The target is a TPM domain-containing protein from Rubritalea, possibly just one domain of it.

Target sequence: MHLSAEECPHCGLVLAQLDELYAGFDRTVRRPHDAAGVLRVADRKRVTKWIARAERAFPQLYFCVATCSLSDEQNIRSYGFWLMNRGEFKDIPESASEDGCVMLLIDVNRKEVCLHVGYLLDAAMNEEESFDALTIGHPYLLESNFMHSIEVMLGGVRKYVKRLRRKARRLAK

Starting nanobody, numbered sequentially along the chain: QVQLQESGGGLVQPGGSLRLSCAASGSLSSSAAMGWYRQPPGKQREWVATINRYGTPYYADSVKGRFAISRDNAKNTVYLQMNDLKPEDTAVYYCNAFDGGQNSWGQGTQVTVSS

Backbone model:
């Protein structure tokens, strides 16, 4: 589901139901958004630096790295959908499109990961290809080596986003 | 659901070899990345090797040059060839499938390297 739709495409719940499911979660989205509390100060600085470099390369996009710790009744895809629709994103570059979000989301409890994108890239995105981009960092996630996992996965994300941007430009014509 | 079944574990002397197999059944897509992890006695589970859907292998530093991961997509099976085995390779070895951002695990197979 996109901003104009109220149903999550991954679980079928409407946003109002997701508001209840995620009521205890902070809606103020920082970059990085370390809701699970697994990033040290030095780690957060490294992520912020990576984001700044990526946003210089992709001025219409803005990048978010988010960690969470989800219960059995929650799932990473619906959380990401909820966060993108309900989140107040901080420090977004003026050049970035409101629809230009690229969010790497990590559930530290279940050791799961996904990539969420806004409308600017959504039509070009293929979910299987997005997981291909994350594959090399996944072993480090399973070992709870969160910062190294993030760094490796972000390398994959940058390459994939470059491809998505070219595809999205072709589809817009 | 994906079901993973490991086999090929056993007792072997230092310097020996074993080949582990992991057969996948159920709804595993051909796009899944497959991997091997191990849990040594009294330690946390650790990554050993991963093979992506294109057949590209990746290894932990501790096993590079000694272990080889491969896959046979026609049989939905992944293999771990373990050569020059050492006592520190003693562990329960688990197969993992990373499909759609989610993990499936096998039950594990014991590998014991002892003189």
């Amino acid at each position: 589901m996109h901003l104009s739709a109220e149903e999550c495409p991954h679980c079928g719940l409407v946003l109002a139901q997701l508001d209840e499911l995620y009521a205890g979660f902070d809606r103020t989205v920082r970059r990085p958004h370390d809701a699970a509390g697994v990033l040290r100060v030095a780690d957060r600085k490294r992520v912020t630096k990576w984001i700044a470099r990526a946003e210089r390369a992709f001025p219409q996009l803005y990048f978010c790295v988010a960690t969470c710790s989800l219960s059995d009744e929650q799932n990473i895809r619906s959380y990401g959908f909820w966060l993108m629709n309900r989140g107040e994103f901080k420090d977004i570059p003026e050049s970035a499109s409101e629809d230009g979000c690229v969010m790497l989301l990590i559930d530290v409890n279940r050791k799961e990961v996904c990539l969420h994108v806004g409308y600017l890239l959504d039509a070009a995105m293929n979910e299987e290809e997005s997981f291909d981009a994350l594959t090399i960092g996944h072993p480090y996630l399973l070992e709870s080596n969160f910062m190294h996992s993030i760094e490796v996965m972000l390398g994959g994300v940058r390459k994939y986003v470059k491809r998505l941007r070219r595809k999205a430009r072709r589809l817009a014509k | 659901q994906v079901q993973l079944q490991e086999s090929g574990g056993g007792l072997v002397q230092p310097g020996g070899s074993l080949r582990l197999s992991c057969a996948a059944s159920g709804s595993l897509s051909s796009s899944a990345a497959m991997g091997w992890y191990r849990q040594p006695p009294g330690k946390q589970r650790e990554w050993v090797a991963t093979i992506n859907r294109y057949g590209t292998p990746y290894y932990a530093d501790s096993v590079k040059g000694r272990f080889a991961i491969s896959r046979d997509n026609a049989k939905n099976t992944v293999y771990l060839q373990m050569n020059d085995l050492k006592p520190e390779d003693t562990a329960v070895y688990y197969c993992n499938a990373f499909d759609g951002g989610q993990n499936s695990w096998g039950q594990g197979t014991q590998v014991t390297v002892s003189s």

All structures here were modelled rather than measured, so every effect on binding is a prediction.

The first design, G101S+N103Y in CDR3, had a far lower predicted affinity than the start. The binder's N103 had hydrogen-bonded to target H138 and the backbone of target K111, while G101 only grazed the target. Tyrosine may have been too large to replace those bonds, but the variant had no reliable bound model to check.

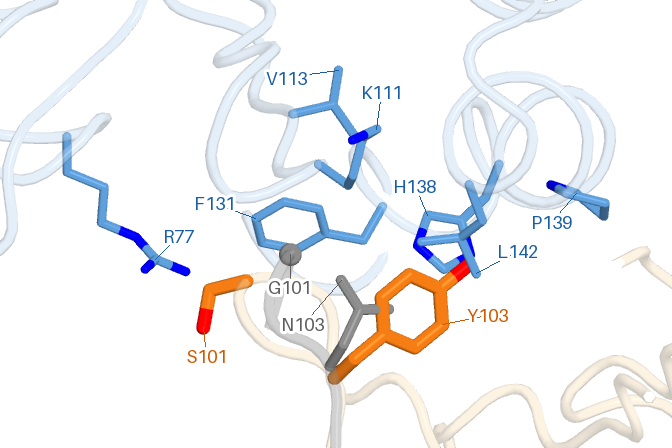
G101S+N103Y laid onto the earlier pose near target K111, V113 and H138, with old side chains gray, new ones orange and target residues blue. The close-ups each come from a single predicted structure, whose polar contacts are dashed; some don't hold up in repeat predictions, and the text doesn't count them.

With R53W+G101A, predicted affinity again decreased sharply. R53 in CDR2 had formed salt bridges with target E128 and D132, which tryptophan cannot do, and alanine added bulk near target V113 and F131. The model found no convincing placement, and either swap could have been responsible.

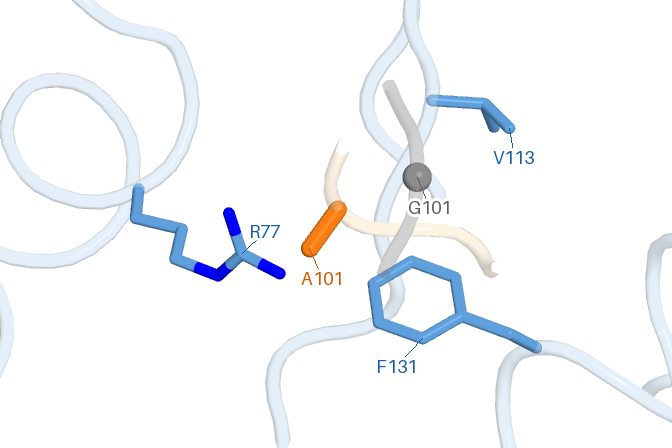
G101A laid onto the earlier pose near target R77, V113 and F131.

S29R+A33V in CDR1 was expected to be a weaker binder. S29 had only brushed target E128, while A33 rested against target T135, where a branched valine might have crowded the fit. The variant's position on the target was too uncertain to tell.

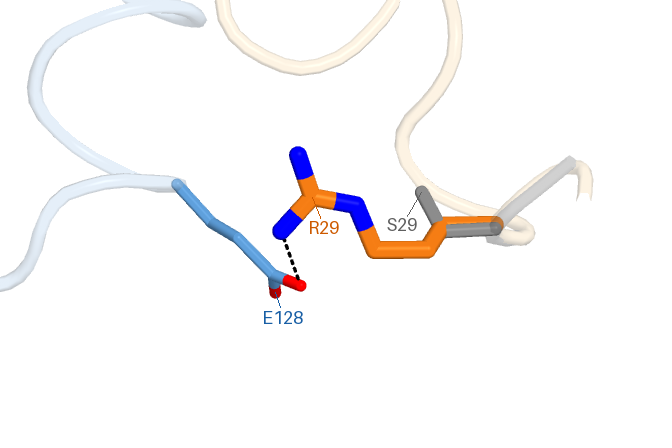
S29R beside target E128.

The modelled interaction also got weaker with T50P+F98G, which yielded no trustworthy complex. F98 in CDR3 had nestled against target V113, T135 and H138, and glycine removed that ring entirely. T50 made little contact, but proline could have distorted the strand leading into CDR2.

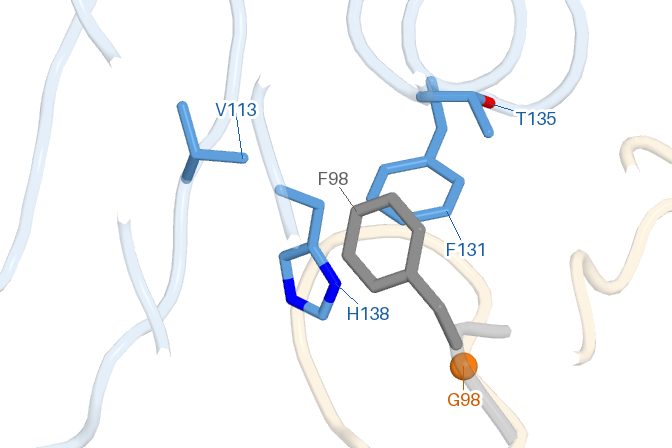
F98G with target V113, F131, T135 and H138.

G100R+Q102A in CDR3 increased predicted affinity greatly and became the current lead. R100 kept glycine's backbone hydrogen bond to target R77 and added packing against target F131, while A102 lay against target E112 as glutamine had. Two binder hydrogen bonds disappeared, from S31 to target E128 and from N103 to target H138. Covering an aromatic ring with arginine's long side chain was a plausible source of the gain, though the swaps were not separated.

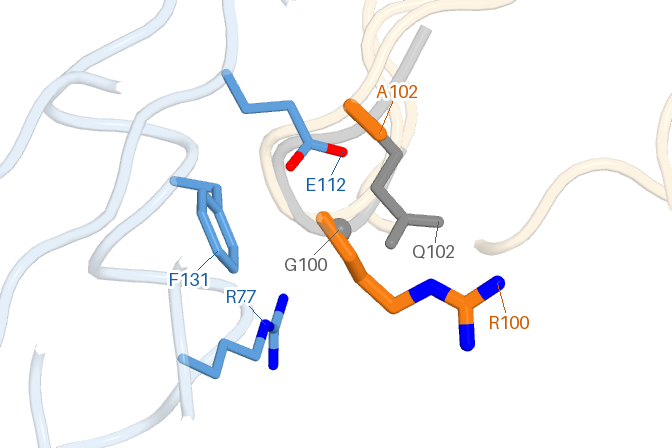
G100R+Q102A with target R77, E112 and F131.

N52L+R53K in CDR2 had a much lower predicted affinity than the current lead, and no dependable docked arrangement. Lysine kept the charge facing target E128 and D132 but lacked arginine's flat, multi-donor head. Leucine also put a greasy group where N52 had skimmed target T135, so this did not prove that lysine was the problem.

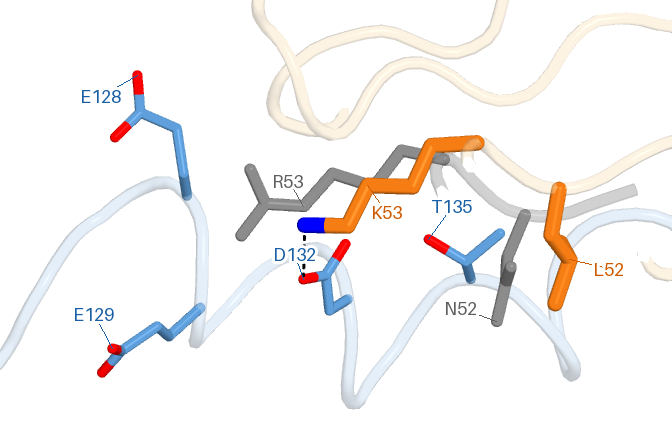
N52L+R53K near target E128, D132 and T135.

For R53N+Y54N, the modelled interaction got far weaker. Binder R53 lost both salt bridges, and position 54 lost tyrosine's hydrogen bond to target D132, which the two shorter asparagines scarcely reached. In CDR3, G101 lost its backbone hydrogen bond with target V113, and A102 came off target E112. New packing from binder N52 and a restored N103 hydrogen bond apparently could not compensate.

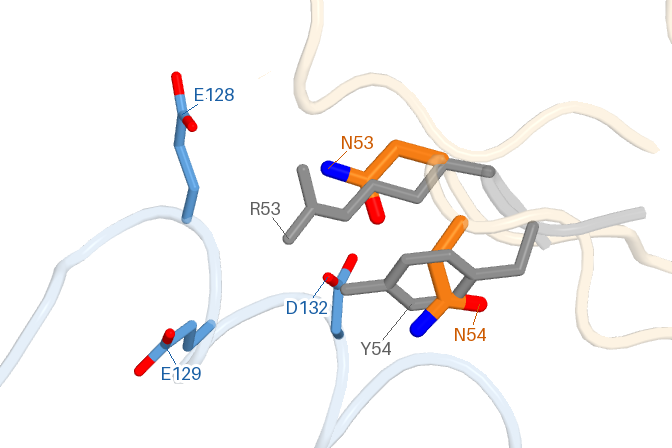
R53N+Y54N facing target E128, E129 and D132.

Predicted affinity fell steeply with R100T+G101N, and the binding mode was unresolved. Threonine probably could not cover target F131 as R100 had, and asparagine may have disturbed the backbone pairing of G101 with target V113. Every replacement of that glycine so far had accompanied a large drop, though always with a second swap.

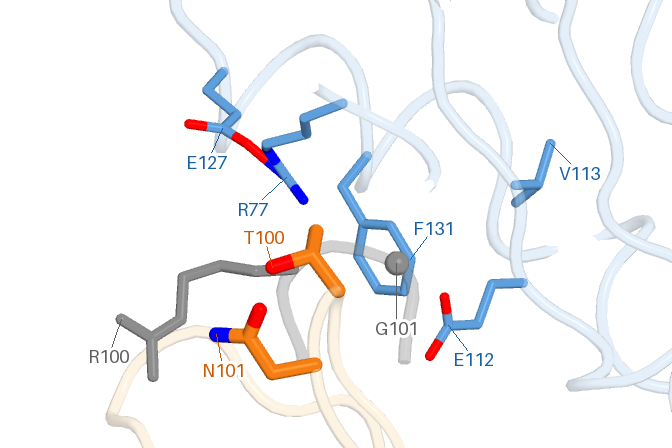
R100T+G101N near target R77, V113 and F131.

S31I+Y58R was expected to be a much stronger binder and took over as the current lead. In CDR1, I31 gave up serine's contact with target E128, while neighboring A32 began to pack against target F131. In CDR2, R58 leaned on target I136 just as tyrosine had. Binder N103 regained its hydrogen bond to target H138, and R53 lost its salt bridge to target E128. The gain may have come from the loops settling differently, since neither new side chain picked up a partner.

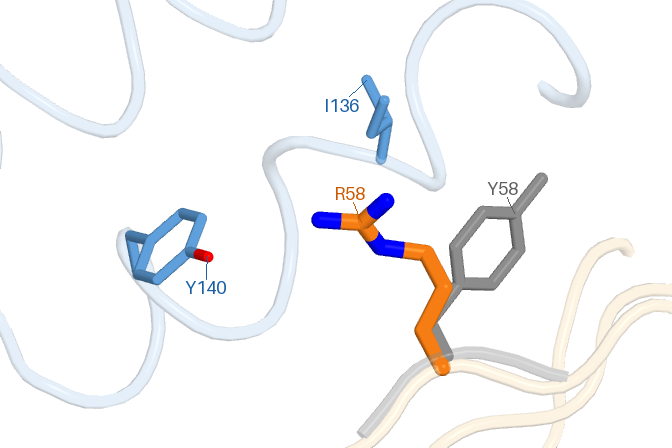
Y58R beside target I136 and Y140.

R58Y+A102V lowered predicted affinity. Position 58 still touched target I136 and position 102 still touched target E112, so the contacts did not explain the decrease.

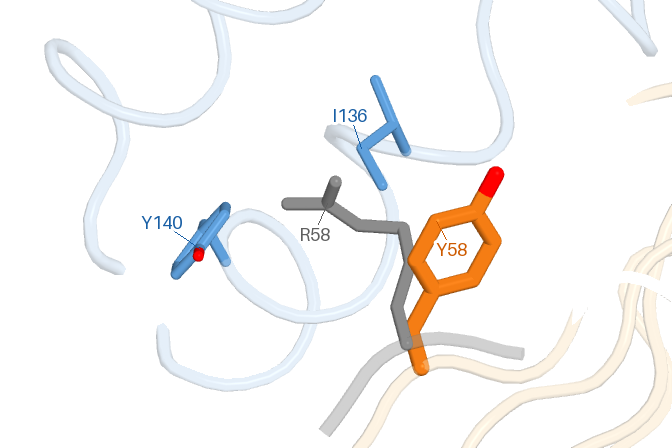
R58Y with target I136 and Y140.

R100G+A102Q, which undid the earlier CDR3 swaps, left predicted affinity about the same, and the current lead kept R100 and A102. Glycine preserved the backbone bond to target R77 but lost the packing on target F131, and glutamine still met target E112. The earlier benefit thus seemed to depend on context, perhaps because binder A32 now covered F131 too.

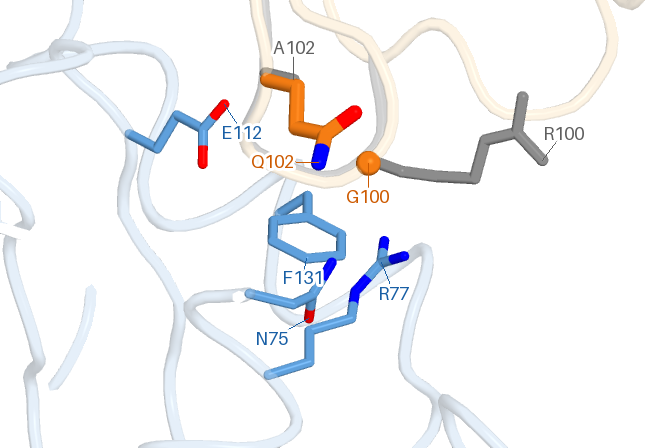
R100G+A102Q among target N75, R77, E112 and F131.

Predicted affinity was higher with L28I+D99T, which became the current lead. Neither position 28 in CDR1 nor position 99 in CDR3 made lasting contact with the target, before or after. An indirect effect on loop shape, or from removing a negative charge near an acidic surface, was possible but unproven.

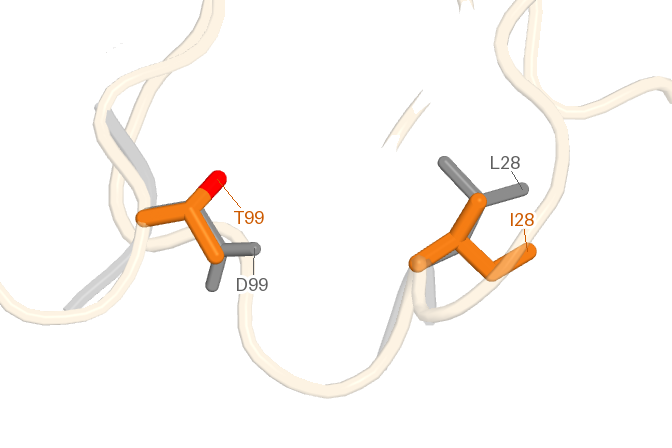
L28I+D99T, with no target residue close enough to be drawn.

The modelled interaction got weaker with R53H+R58F. H53 still packed against target D132 but offered a hydrogen bond in place of the salt bridge. In the current lead, R58 now hydrogen-bonded to target Y140 and the backbone of target I136, and phenylalanine kept only the I136 packing. Both swaps gave up something arginine's charged head had supplied, a likely reason for the decrease.

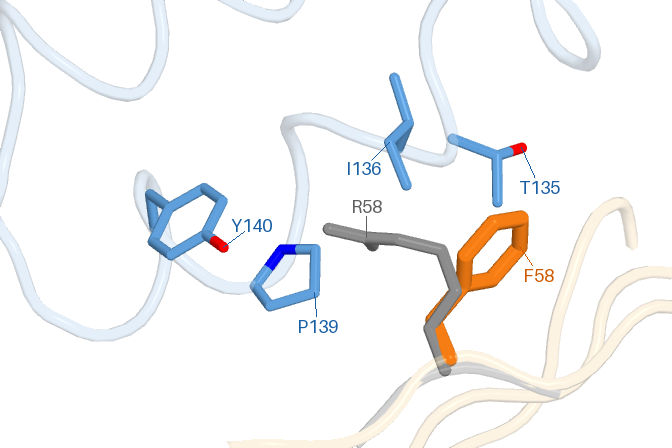
R58F near target T135, I136, P139 and Y140.

S29L+R53I was expected to be a far weaker binder. I53 touched target D132 but could not pair with its charge, and L29 lost serine's faint contact with target E128. Binder A32 also came away from target F131, and framework W47 stopped packing on target Y140 and E143, suggesting that the disturbance spread across the interface.

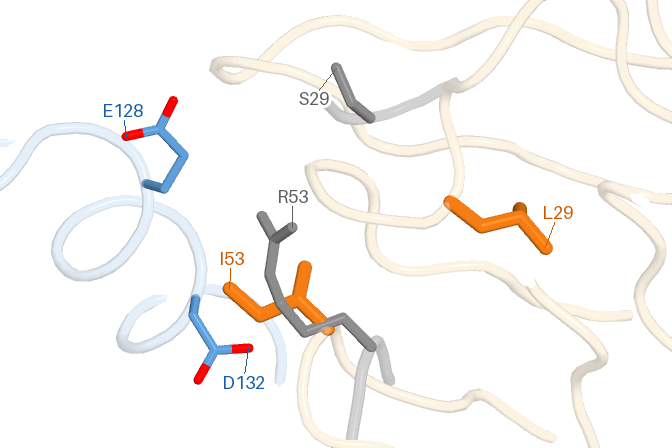
S29L+R53I with target E128 and D132.

S29R+N103Y brought a large decrease in predicted affinity, and no credible complex emerged. S29 had contributed little direct contact, whereas N103 had bonded to target H138 and the K111 backbone, making it the likelier cause. Each swap had appeared in an earlier design with lower predicted affinity, however, and neither was tested alone.

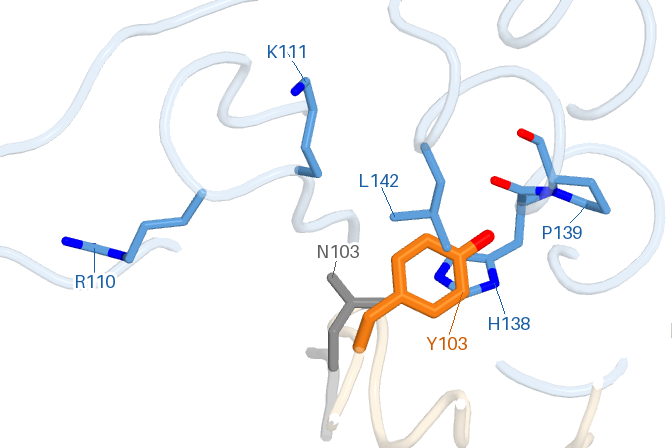
N103Y laid onto the earlier pose near target K111, H138 and L142.

With R58Y+A102R, predicted affinity was much lower. Tyrosine kept the packing on target I136 but lost both of R58's hydrogen bonds. R102 still touched target E112, yet brought its positive charge close to target R77. That repulsion may have compounded the loss, despite new packing between binder N103 and target L142.

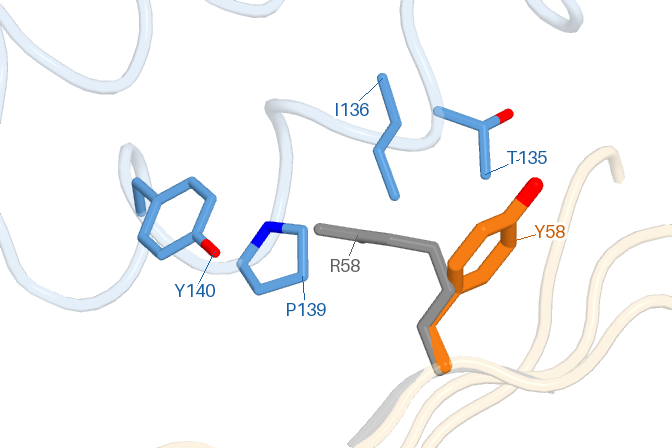
R58Y near target T135, I136, P139 and Y140.

The best design overall carried L28I+S31I+Y58R+D99T+G100R+Q102A. Its predicted affinity was far higher than the start's, and its interface was modelled with confidence.

Final sequence: QVQLQESGGGLVQPGGSLRLSCAASGSISSIAAMGWYRQPPGKQREWVATINRYGTPRYADSVKGRFAISRDNAKNTVYLQMNDLKPEDTAVYYCNAFTRGANSWGQGTQVTVSS

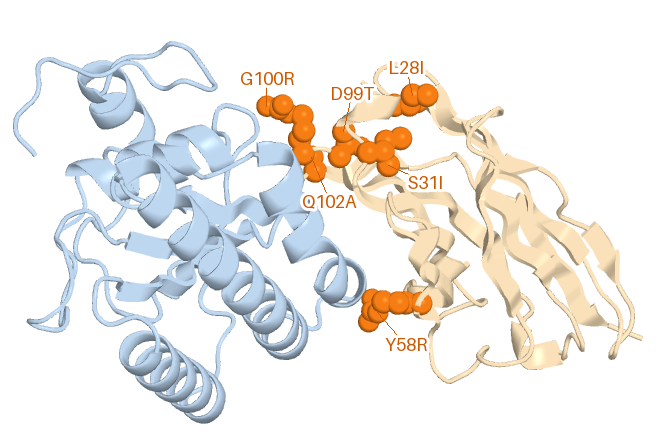
The whole final complex, with the target pale blue, the binder pale orange and side chains that differ from the start as orange spheres.

What the predictions favored was nonpolar cover along the target's helical face, with polar anchors around it. Binder F98 supplied an aromatic ring against target V113, F131, L134, T135 and H138, and the small A32 and A33 fitted against F131 and T135. The framework aromatics Y37, W47 and W105, never varied, together covered target P139, Y140, L142 and E143.

In CDR2, the predictions favored arginine at 53 for a salt bridge to target D132, supported by a hydrogen bond from Y54, and arginine at 58 to pack on target I136 and bond to its backbone and to Y140. In CDR3, they favored glycine at 101 for backbone pairing with target V113, a small residue at 102 (though glutamine was tolerated), and asparagine at 103 for target K111 and H138. Binder R100 reached target F131 and E127 in the final model, but sat near the like charge of R77 and had appeared dispensable in one background.

The swaps to avoid, judging by predicted affinity, were replacing R53 or R58, adding a side chain at 101, stripping the ring from 98, putting tyrosine at 103, and placing a positive charge at 102 near target R77. Since all swaps came in pairs, each of these preferences remained an inference.